The target is a peptidoglycan-binding protein from an Oscillospiraceae bacterium.

Target sequence: MIEVLKANGTPVRNLQTMLREINFFYNILPEVIVDGIFDEITKKAVMGFQKRFNLNETGEVDIITFEKIVEEYKRAINNENIS

Starting nanobody, numbered sequentially rather than by an antibody scheme: QVQLQESGGGLVQAGGSLRLSCAASGRTSDIESTGWFRQAPGKEREFVATIYKIPDVTYYTDSVKGRFTISRDNAKNTVYLQMNSLKPDDTAVYYCAALTGPGSSFHDPNNDLYWGQGTQVTVSS

The two are predicted to dock like this:
């Protein structure tokens, strides 16, 4: 179950989608709205992810954080597709 | 083994546009992500943008957001970097790079990283 985002979607909507899918399986992050707005809830979710995976807890999505989010997203959707 | 070849660089005036291409050959089905990096004289190579096959997502460094767009044409095994509103600070050799390993990253590539030879972009004021 991979959601296909429109070509003109924002990077923030992609981020929020990945974080929600990760949290569906791990229940470790605040619930994030996929609206393309990098708000305080989205920032807290990034910080929670960074803490959980031993990254610098900045709340900012650097390339290292982004790569790890993609890795965990792929793991989450593969588990979802096994059923 | 993956081979990458950049093209599309050149000289352009500030405010102009260029489109870089990164053509991949070899075991291209192994590529999980492709990125663009740049290196100005006397500086370290810096990350610009990356695109993933699955999920189909992109990421940009802050200095290029809204000006650069990375895209992929799977039929041609080619990744593009459309560079708009170019500034003199964008002057650099641009390199494409591909990661083939699922647990690899550009900061910790585990021998799964392949580089092109680079293409020069020069933005005059």
């Amino acid at each position: 179950m991979i959601e296909v985002l429109k070509a003109n979607g924002t990077p923030v909507r992609n981020l929020q989608t990945m974080l929600r899918e990760i949290n569906f399986f791990y229940n470790i992050l605040p619930e994030v709205i996929v609206d393309g707005i990098f708000d305080e809830i989205t920032k807290k979710a990034v910080m929670g992810f960074q803490k959980r995976f031993n990254l610098n807890e900045t709340g900012e999505v650097d390339i290292i954080t982004f790569e790890k989010i993609v890795e965990e997203y792929k793991r989450a959707i593969n588990n979802e597709n096994i059923s | 083994q993956v081979q990458l070849q950049e093209s599309g660089g050149g000289l352009v005036q500030a405010g102009g546009s260029l489109r870089l291409s990164c053509a991949a050959s070899g075991r291209t089905s192994d590529i999980e992500s492709t990125g663009w990096f740049r290196q100005a004289p006397g500086k370290e190579r810096e990350f610009v943008a990356t695109i993933y096959k699955i999920p189909d997502v992109t990421y940009y460094t802050d200095s290029v957001k809204g000006r650069f767009t990375i895209s992929r044409d799977n039929a041609k095994n080619t990744v593009y970097l459309q560079m708009n509103s170019l500034k003199p600070d964008d002057t650099a050799v641009y390199y494409c790079a591909a990661l083939t390993g699922p647990g690899s990253s550009f900061h910790d590539p585990n021998n799964d990283l392949y580089w092109g030879q680079g293409t020069q972009v020069t933005v005059s004021s």

Nothing was measured at the bench; every structure and effect on binding is a model's prediction.

## Trial 1: T58E + Y59W + L113I

The T58E + Y59W + L113I variant was a keeper, predicted to bind far better than the start, and became the working design. In CDR2, Tyr59 had hydrogen-bonded to the backbone of target Val61 and rested against Val61, Asp62, Ile63 and Phe66. Tryptophan kept that bond and the Val61 and Phe66 contacts, trading the others for Pro11, Val12 and Leu15. Binder Glu58 met target Pro11, whereas threonine had only grazed Phe66, and binder position 113 stayed clear of the interface. Binder Thr50 also settled against target Ile63 and Phe66. The larger indole probably covered this hydrophobic patch better, though no mutation was tested alone.

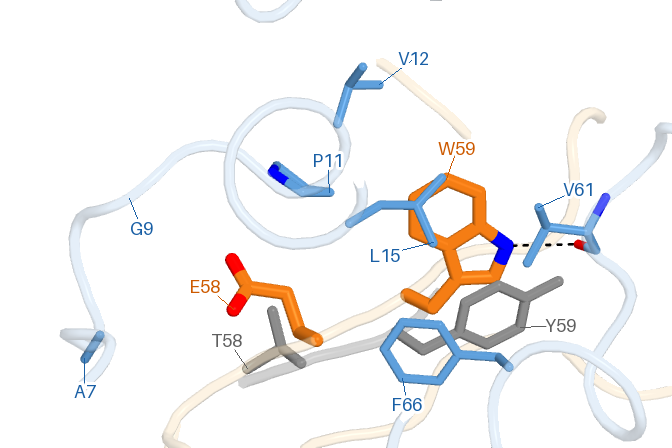
Y59W and T58E, with old side chains gray, new ones orange, and target residues including Pro11, Val12, Leu15, Val61 and Phe66 blue. These views use one predicted model apiece and draw its polar contacts as dashes; the text follows the consensus of the predictions, so the two can differ.

## Trial 2: H107F

Assessed for binding, H107F was predicted to be far weaker than the working design. In CDR3, His107 had lain against target Ile63 and Ile64. Phenylalanine kept both and reached Glu67, but binder Thr50 lost target Ile63 and Phe66, and binder Trp59 lost target Val12. The bigger, nonpolar ring may have unsettled the neighbouring packing.

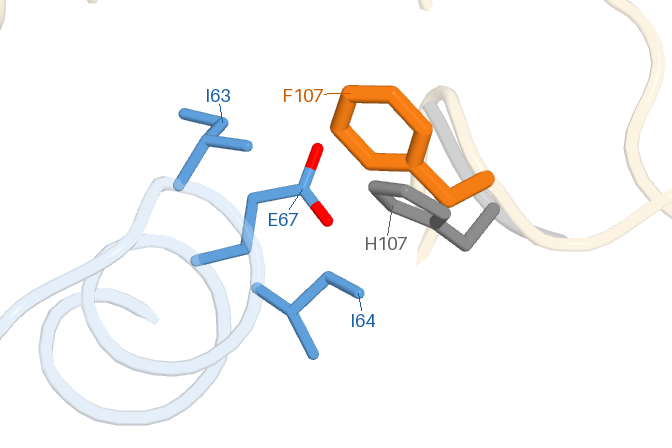
H107F with target Ile63, Ile64 and Glu67.

## Trial 3: E32Y + Y52R

Carrying E32Y + Y52R, the binder formed a much weaker predicted interaction than the working design. Binder Glu32, in CDR1, had made a salt bridge to target Lys74, and binder Tyr52 had covered target Phe66 and Val70. The variant could not be placed reliably. Removing a charge pair and putting arginine on a hydrophobic surface could both have hurt.

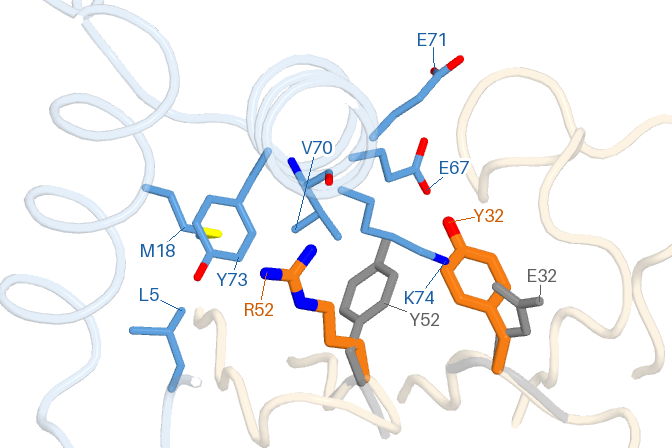
Y52R and E32Y laid onto the earlier pose, with target residues including Glu67, Val70 and Lys74.

## Trial 4: T50S + P55Y + H107A

Modelled next, T50S + P55Y + H107A appeared to impair binding severely. Binder Pro55 had nestled against target Leu5, Val70, Tyr73 and Lys74; the tyrosine lay instead on Asn14 and Met18, and the nanobody shifted. Binder Ser50 lost target Phe66 and only brushed Ile63, while binder Ala107 kept target Ile64 but lost Ile63. Both added bulk and thinner packing may have contributed.

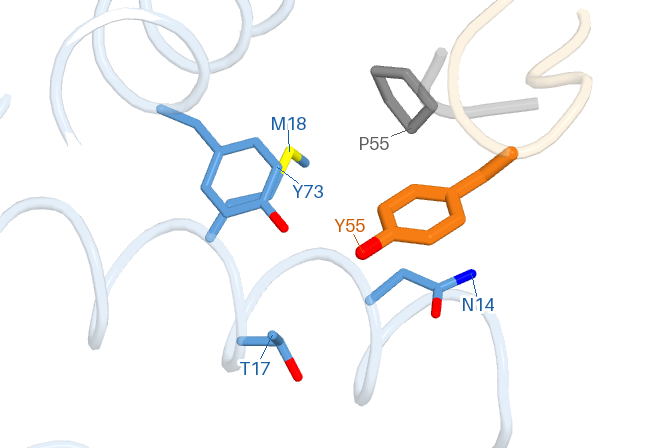
P55Y with target Asn14, Thr17, Met18 and Tyr73, the old binder laid onto the new pose.

## Trial 5: D56T + L99N + G103R

The predicted affinity of D56T + L99N + G103R came out far behind the working design's. Binder Arg103 formed a salt bridge with target Glu71, which glycine had scarcely reached. However, binder Thr56 lost aspartate's contact with target Ala7, and binder Asn99 lost leucine's faint touch on target Glu67. The pose moved, taking binder Phe47 and Thr50 off target Ile63. The new charge pair apparently could not repay the lost packing.

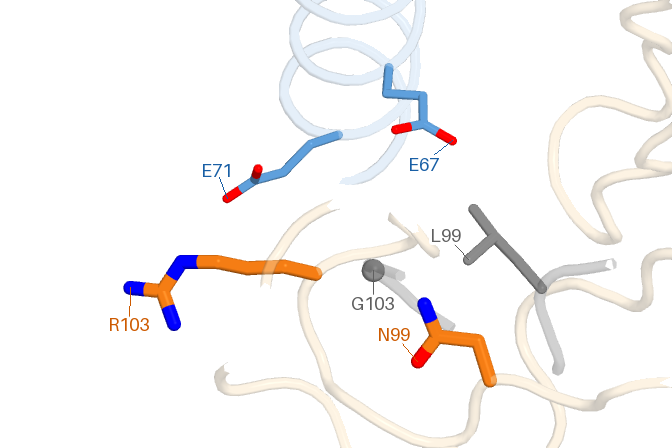
G103R and L99N with target Glu67 and Glu71.

## Trial 6: E32A

Evaluated alone, E32A was predicted to bind far more weakly than the working design. Alanine removed the carboxylate that paired with target Lys74, and no dependable pose emerged. That salt bridge probably helped anchor the nanobody.

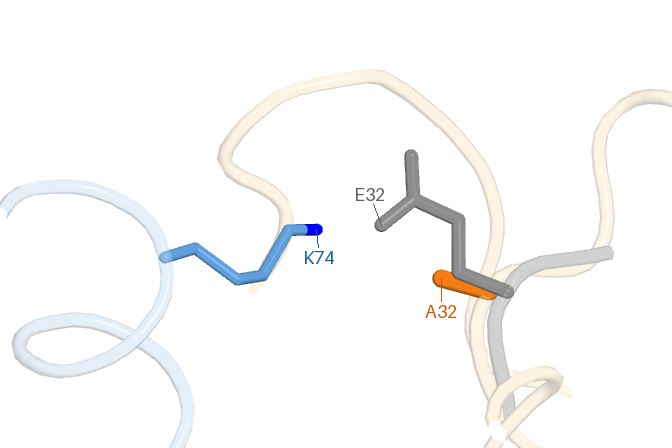
E32A laid onto the earlier pose, with target Lys74.

## Trial 7: T50V

The T50V variant was one to keep, with better predicted binding, and became the working design. Valine touched the same target residues as threonine, Ile63 and Phe66. Replacing a hydroxyl with a methyl at nearly constant size probably suited these nonpolar neighbours.

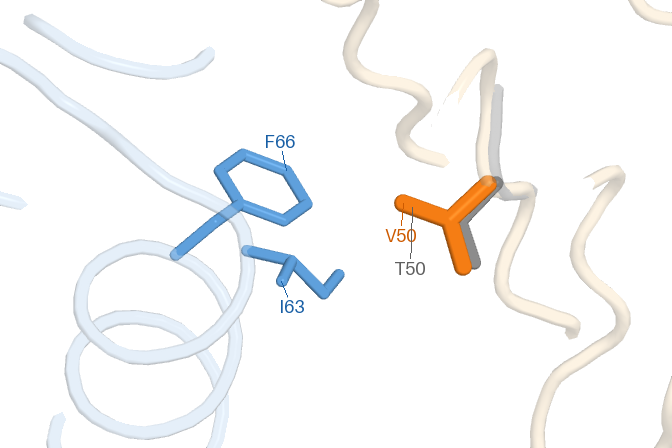
T50V with target Ile63 and Phe66.

## Trial 8: D56N + L99N

When D56N + L99N was assessed, predicted binding was stronger than the working design's, and both mutations were carried forward. Binder Asp56 had skimmed target Ala7 and Asn14, and asparagine skimmed only Asn14. Binder position 99 remained marginal to target Glu67. These contacts do not explain the gain. L99N had also been in trial 5, a reminder that a losing combination does not condemn each member.

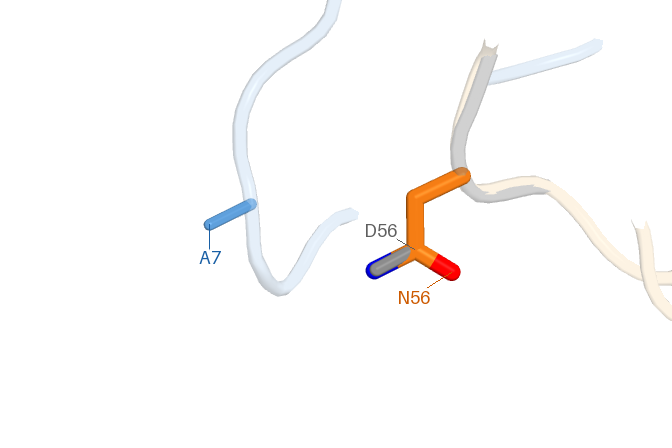
D56N with target Ala7.

## Trial 9: Y52F + F106L

With Y52F + F106L, the modelled interaction was much weaker than the working design's. Binder Tyr52 had rested on target Phe66 and Val70, while binder Phe106 had leaned on target Ile63 and hydrogen-bonded through its own backbone to Glu67. The variant's placement was uncertain, so the loss could not be traced to either mutation.

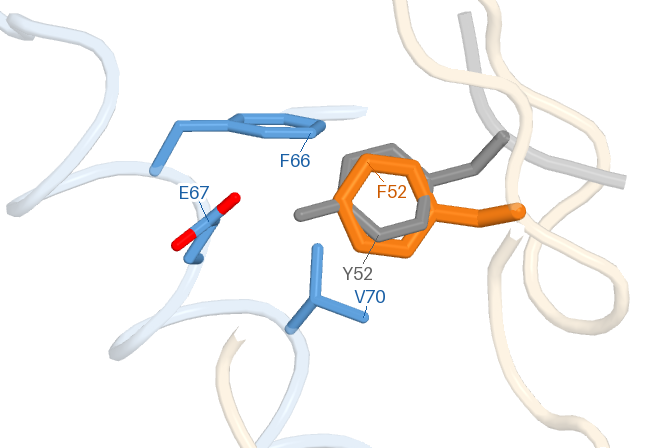
Y52F with target Phe66, Glu67 and Val70.

## Trial 10: I54L + S104G

In the model, I54L + S104G appeared to impair binding. Before and after, binder positions 54 and 104 only grazed target Lys74 and Glu67, respectively. Binder His107 gained a hydrogen bond to target Glu67, but binder Phe106 came off target Ile63. Glycine may have loosened CDR3, though the direct contacts explain little.

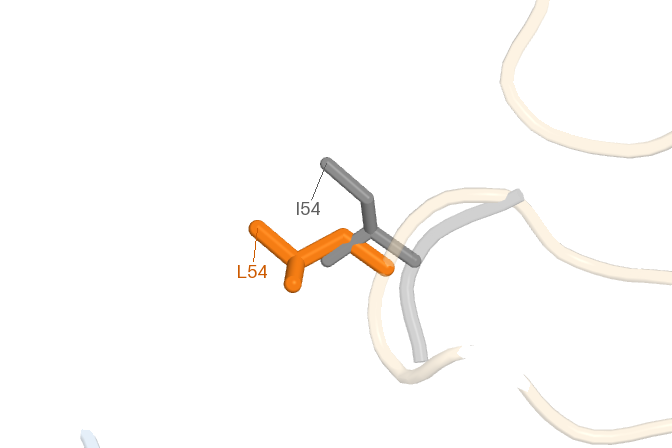
I54L, with no target residue close enough to draw.

## Trial 11: P55M

Set against the working design, the computed affinity of P55M fell far behind. Proline had fitted against target Val70, Tyr73 and Lys74, and the methionine variant found no convincing pose. Hydrophobicity alone seemed insufficient; proline's compact ring and restrained backbone probably mattered.

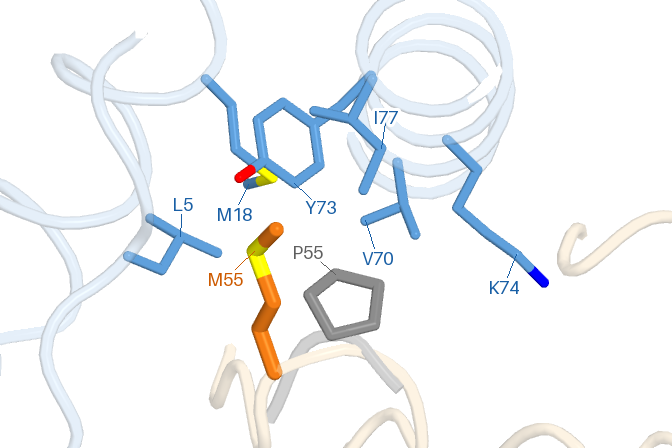
P55M laid onto the earlier pose, with target residues including Val70, Tyr73 and Lys74.

## Trial 12: V50L

On evaluation, V50L was expected to bind more weakly than the working design. Leucine still met target Ile63 and Phe66, and binder Phe37 now reached that isoleucine too, but binder Ser105 lost its hydrogen bond to target Glu67. The site seemed to prefer a nonpolar side chain of valine's size and shape.

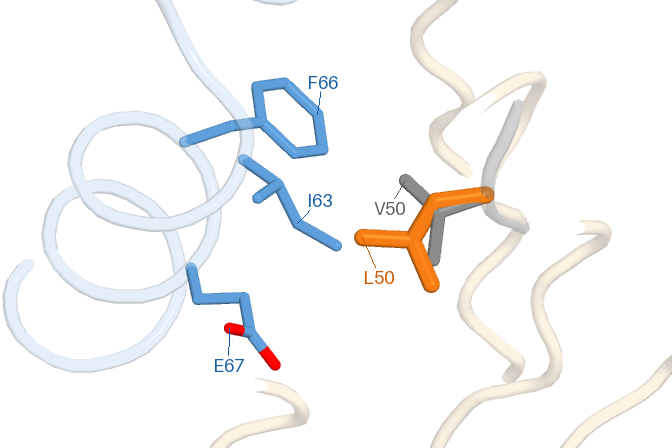
V50L with target Ile63, Phe66 and Glu67.

## Trial 13: P55S + F106Y

The P55S + F106Y variant was one to drop, predicted to bind worse than the working design. Binder Ser55 touched target Leu5 in place of Val70, Tyr73 and Lys74, although binder Ile54 took up the last two. Binder Tyr106 kept the backbone bond to target Glu67 but lost Ile63. Both mutations added polarity where nonpolar packing was probably preferable.

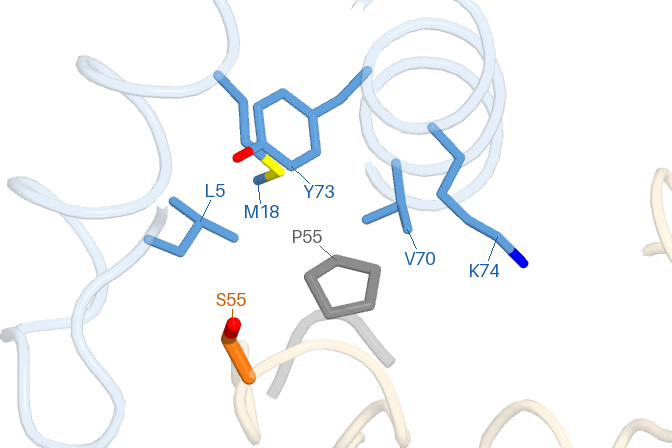
P55S with target Leu5, Met18, Val70, Tyr73 and Lys74.

## Trial 14: Y52F

Assessed by itself, Y52F was predicted to bind less strongly than the working design. The ring kept target Phe66 and Val70 and added Glu67, so the contacts do not reveal why the hydroxyl helped. The loss was milder than in trial 9, suggesting that F106L had contributed there.

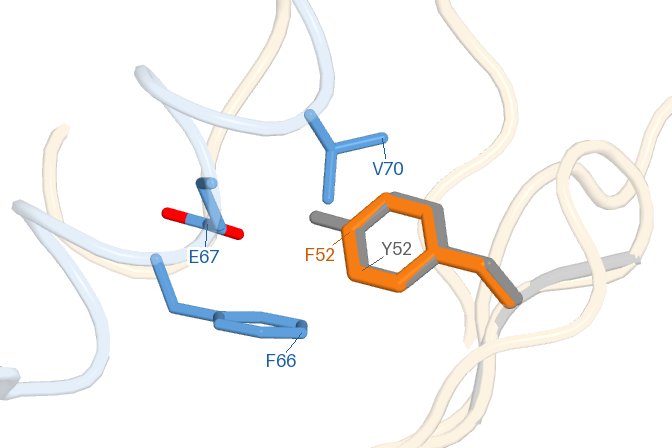
Y52F with target Phe66, Glu67 and Val70.

## Trial 15: E58K + S105N + F106L

Carrying E58K + S105N + F106L, the binder made a far weaker predicted interaction than the working design. Binder Glu58 had lain on target Pro11, and binder Ser105 and Phe106 had hydrogen-bonded to target Glu67, with the phenyl ring against Ile63. No trustworthy pose remained. F106L was again a suspect, but the charge reversal or the larger asparagine could also have hurt.

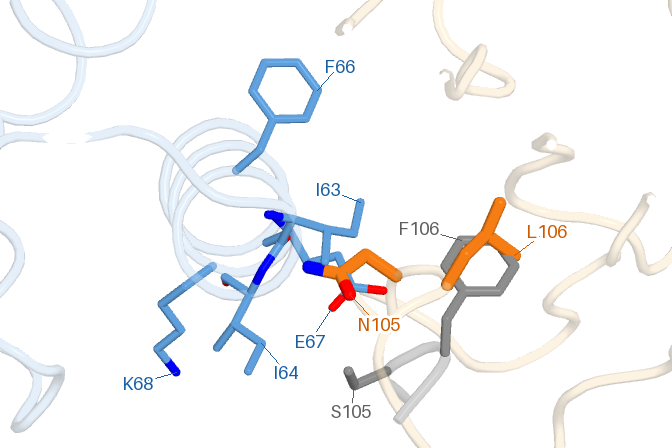
S105N and F106L laid onto the earlier pose, with target residues including Ile63, Ile64 and Glu67.

## Trial 16: E32P + I54R + S105D

As modelled, E32P + I54R + S105D appeared to weaken binding. Binder Pro32 gave up the salt bridge to target Lys74, which binder Arg54, like isoleucine, hardly reached. Binder Asp105 replaced serine's hydrogen bond with a negative charge beside target Glu67, and binder Phe106 gained packing on that glutamate. Lost attraction and added repulsion were both plausible causes.

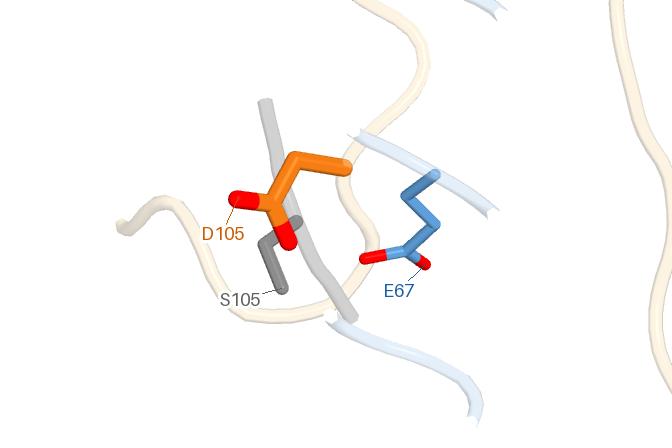
S105D with target Glu67.

## The final design

The best design came from trial 8 and carried T50V + D56N + T58E + Y59W + L99N + L113I. It was predicted to bind far better than the start, with a confidently modelled interface.

Final sequence: QVQLQESGGGLVQAGGSLRLSCAASGRTSDIESTGWFRQAPGKEREFVAVIYKIPNVEWYTDSVKGRFTISRDNAKNTVYLQMNSLKPDDTAVYYCAANTGPGSSFHDPNNDIYWGQGTQVTVSS

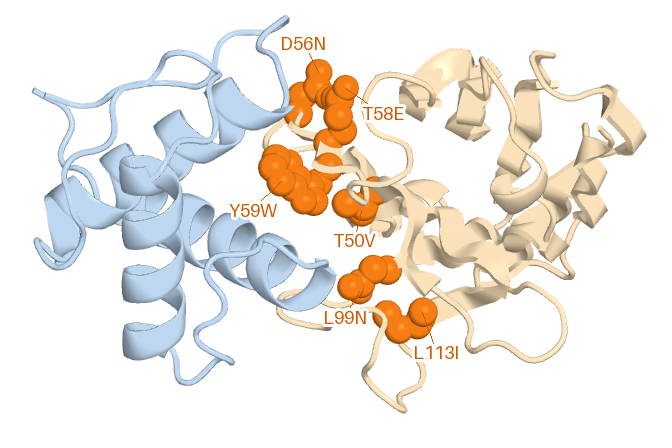
The final complex, with the target pale blue, the binder pale orange and side chains that differ from the start as orange spheres.

## What this target wants

The predictions favored close nonpolar packing on the target's helices, chiefly from CDR2. That meant tryptophan at binder position 59 over target Pro11, Val12, Leu15, Val61 and Phe66; valine at 50 against Ile63 and Phe66; tyrosine at 52 on Phe66 and Val70; and proline at 55 against Val70, Tyr73 and Lys74. Binder Phe47, Phe106 and His107 completed the cover of target Ile63.

They also favored an acid at binder position 32 for target Lys74, and hydrogen bonds to target Glu67 from a small, neutral side chain at binder 105 and the backbone at 106. Single mutations argued against removing that acid, enlarging binder Val50, removing the Tyr52 hydroxyl, replacing Pro55 or putting phenylalanine at 107. Combinations argued, less firmly, against replacing binder Phe106 or placing an acid beside target Glu67. Extra contacts tended not to improve predicted binding when they disturbed established ones elsewhere.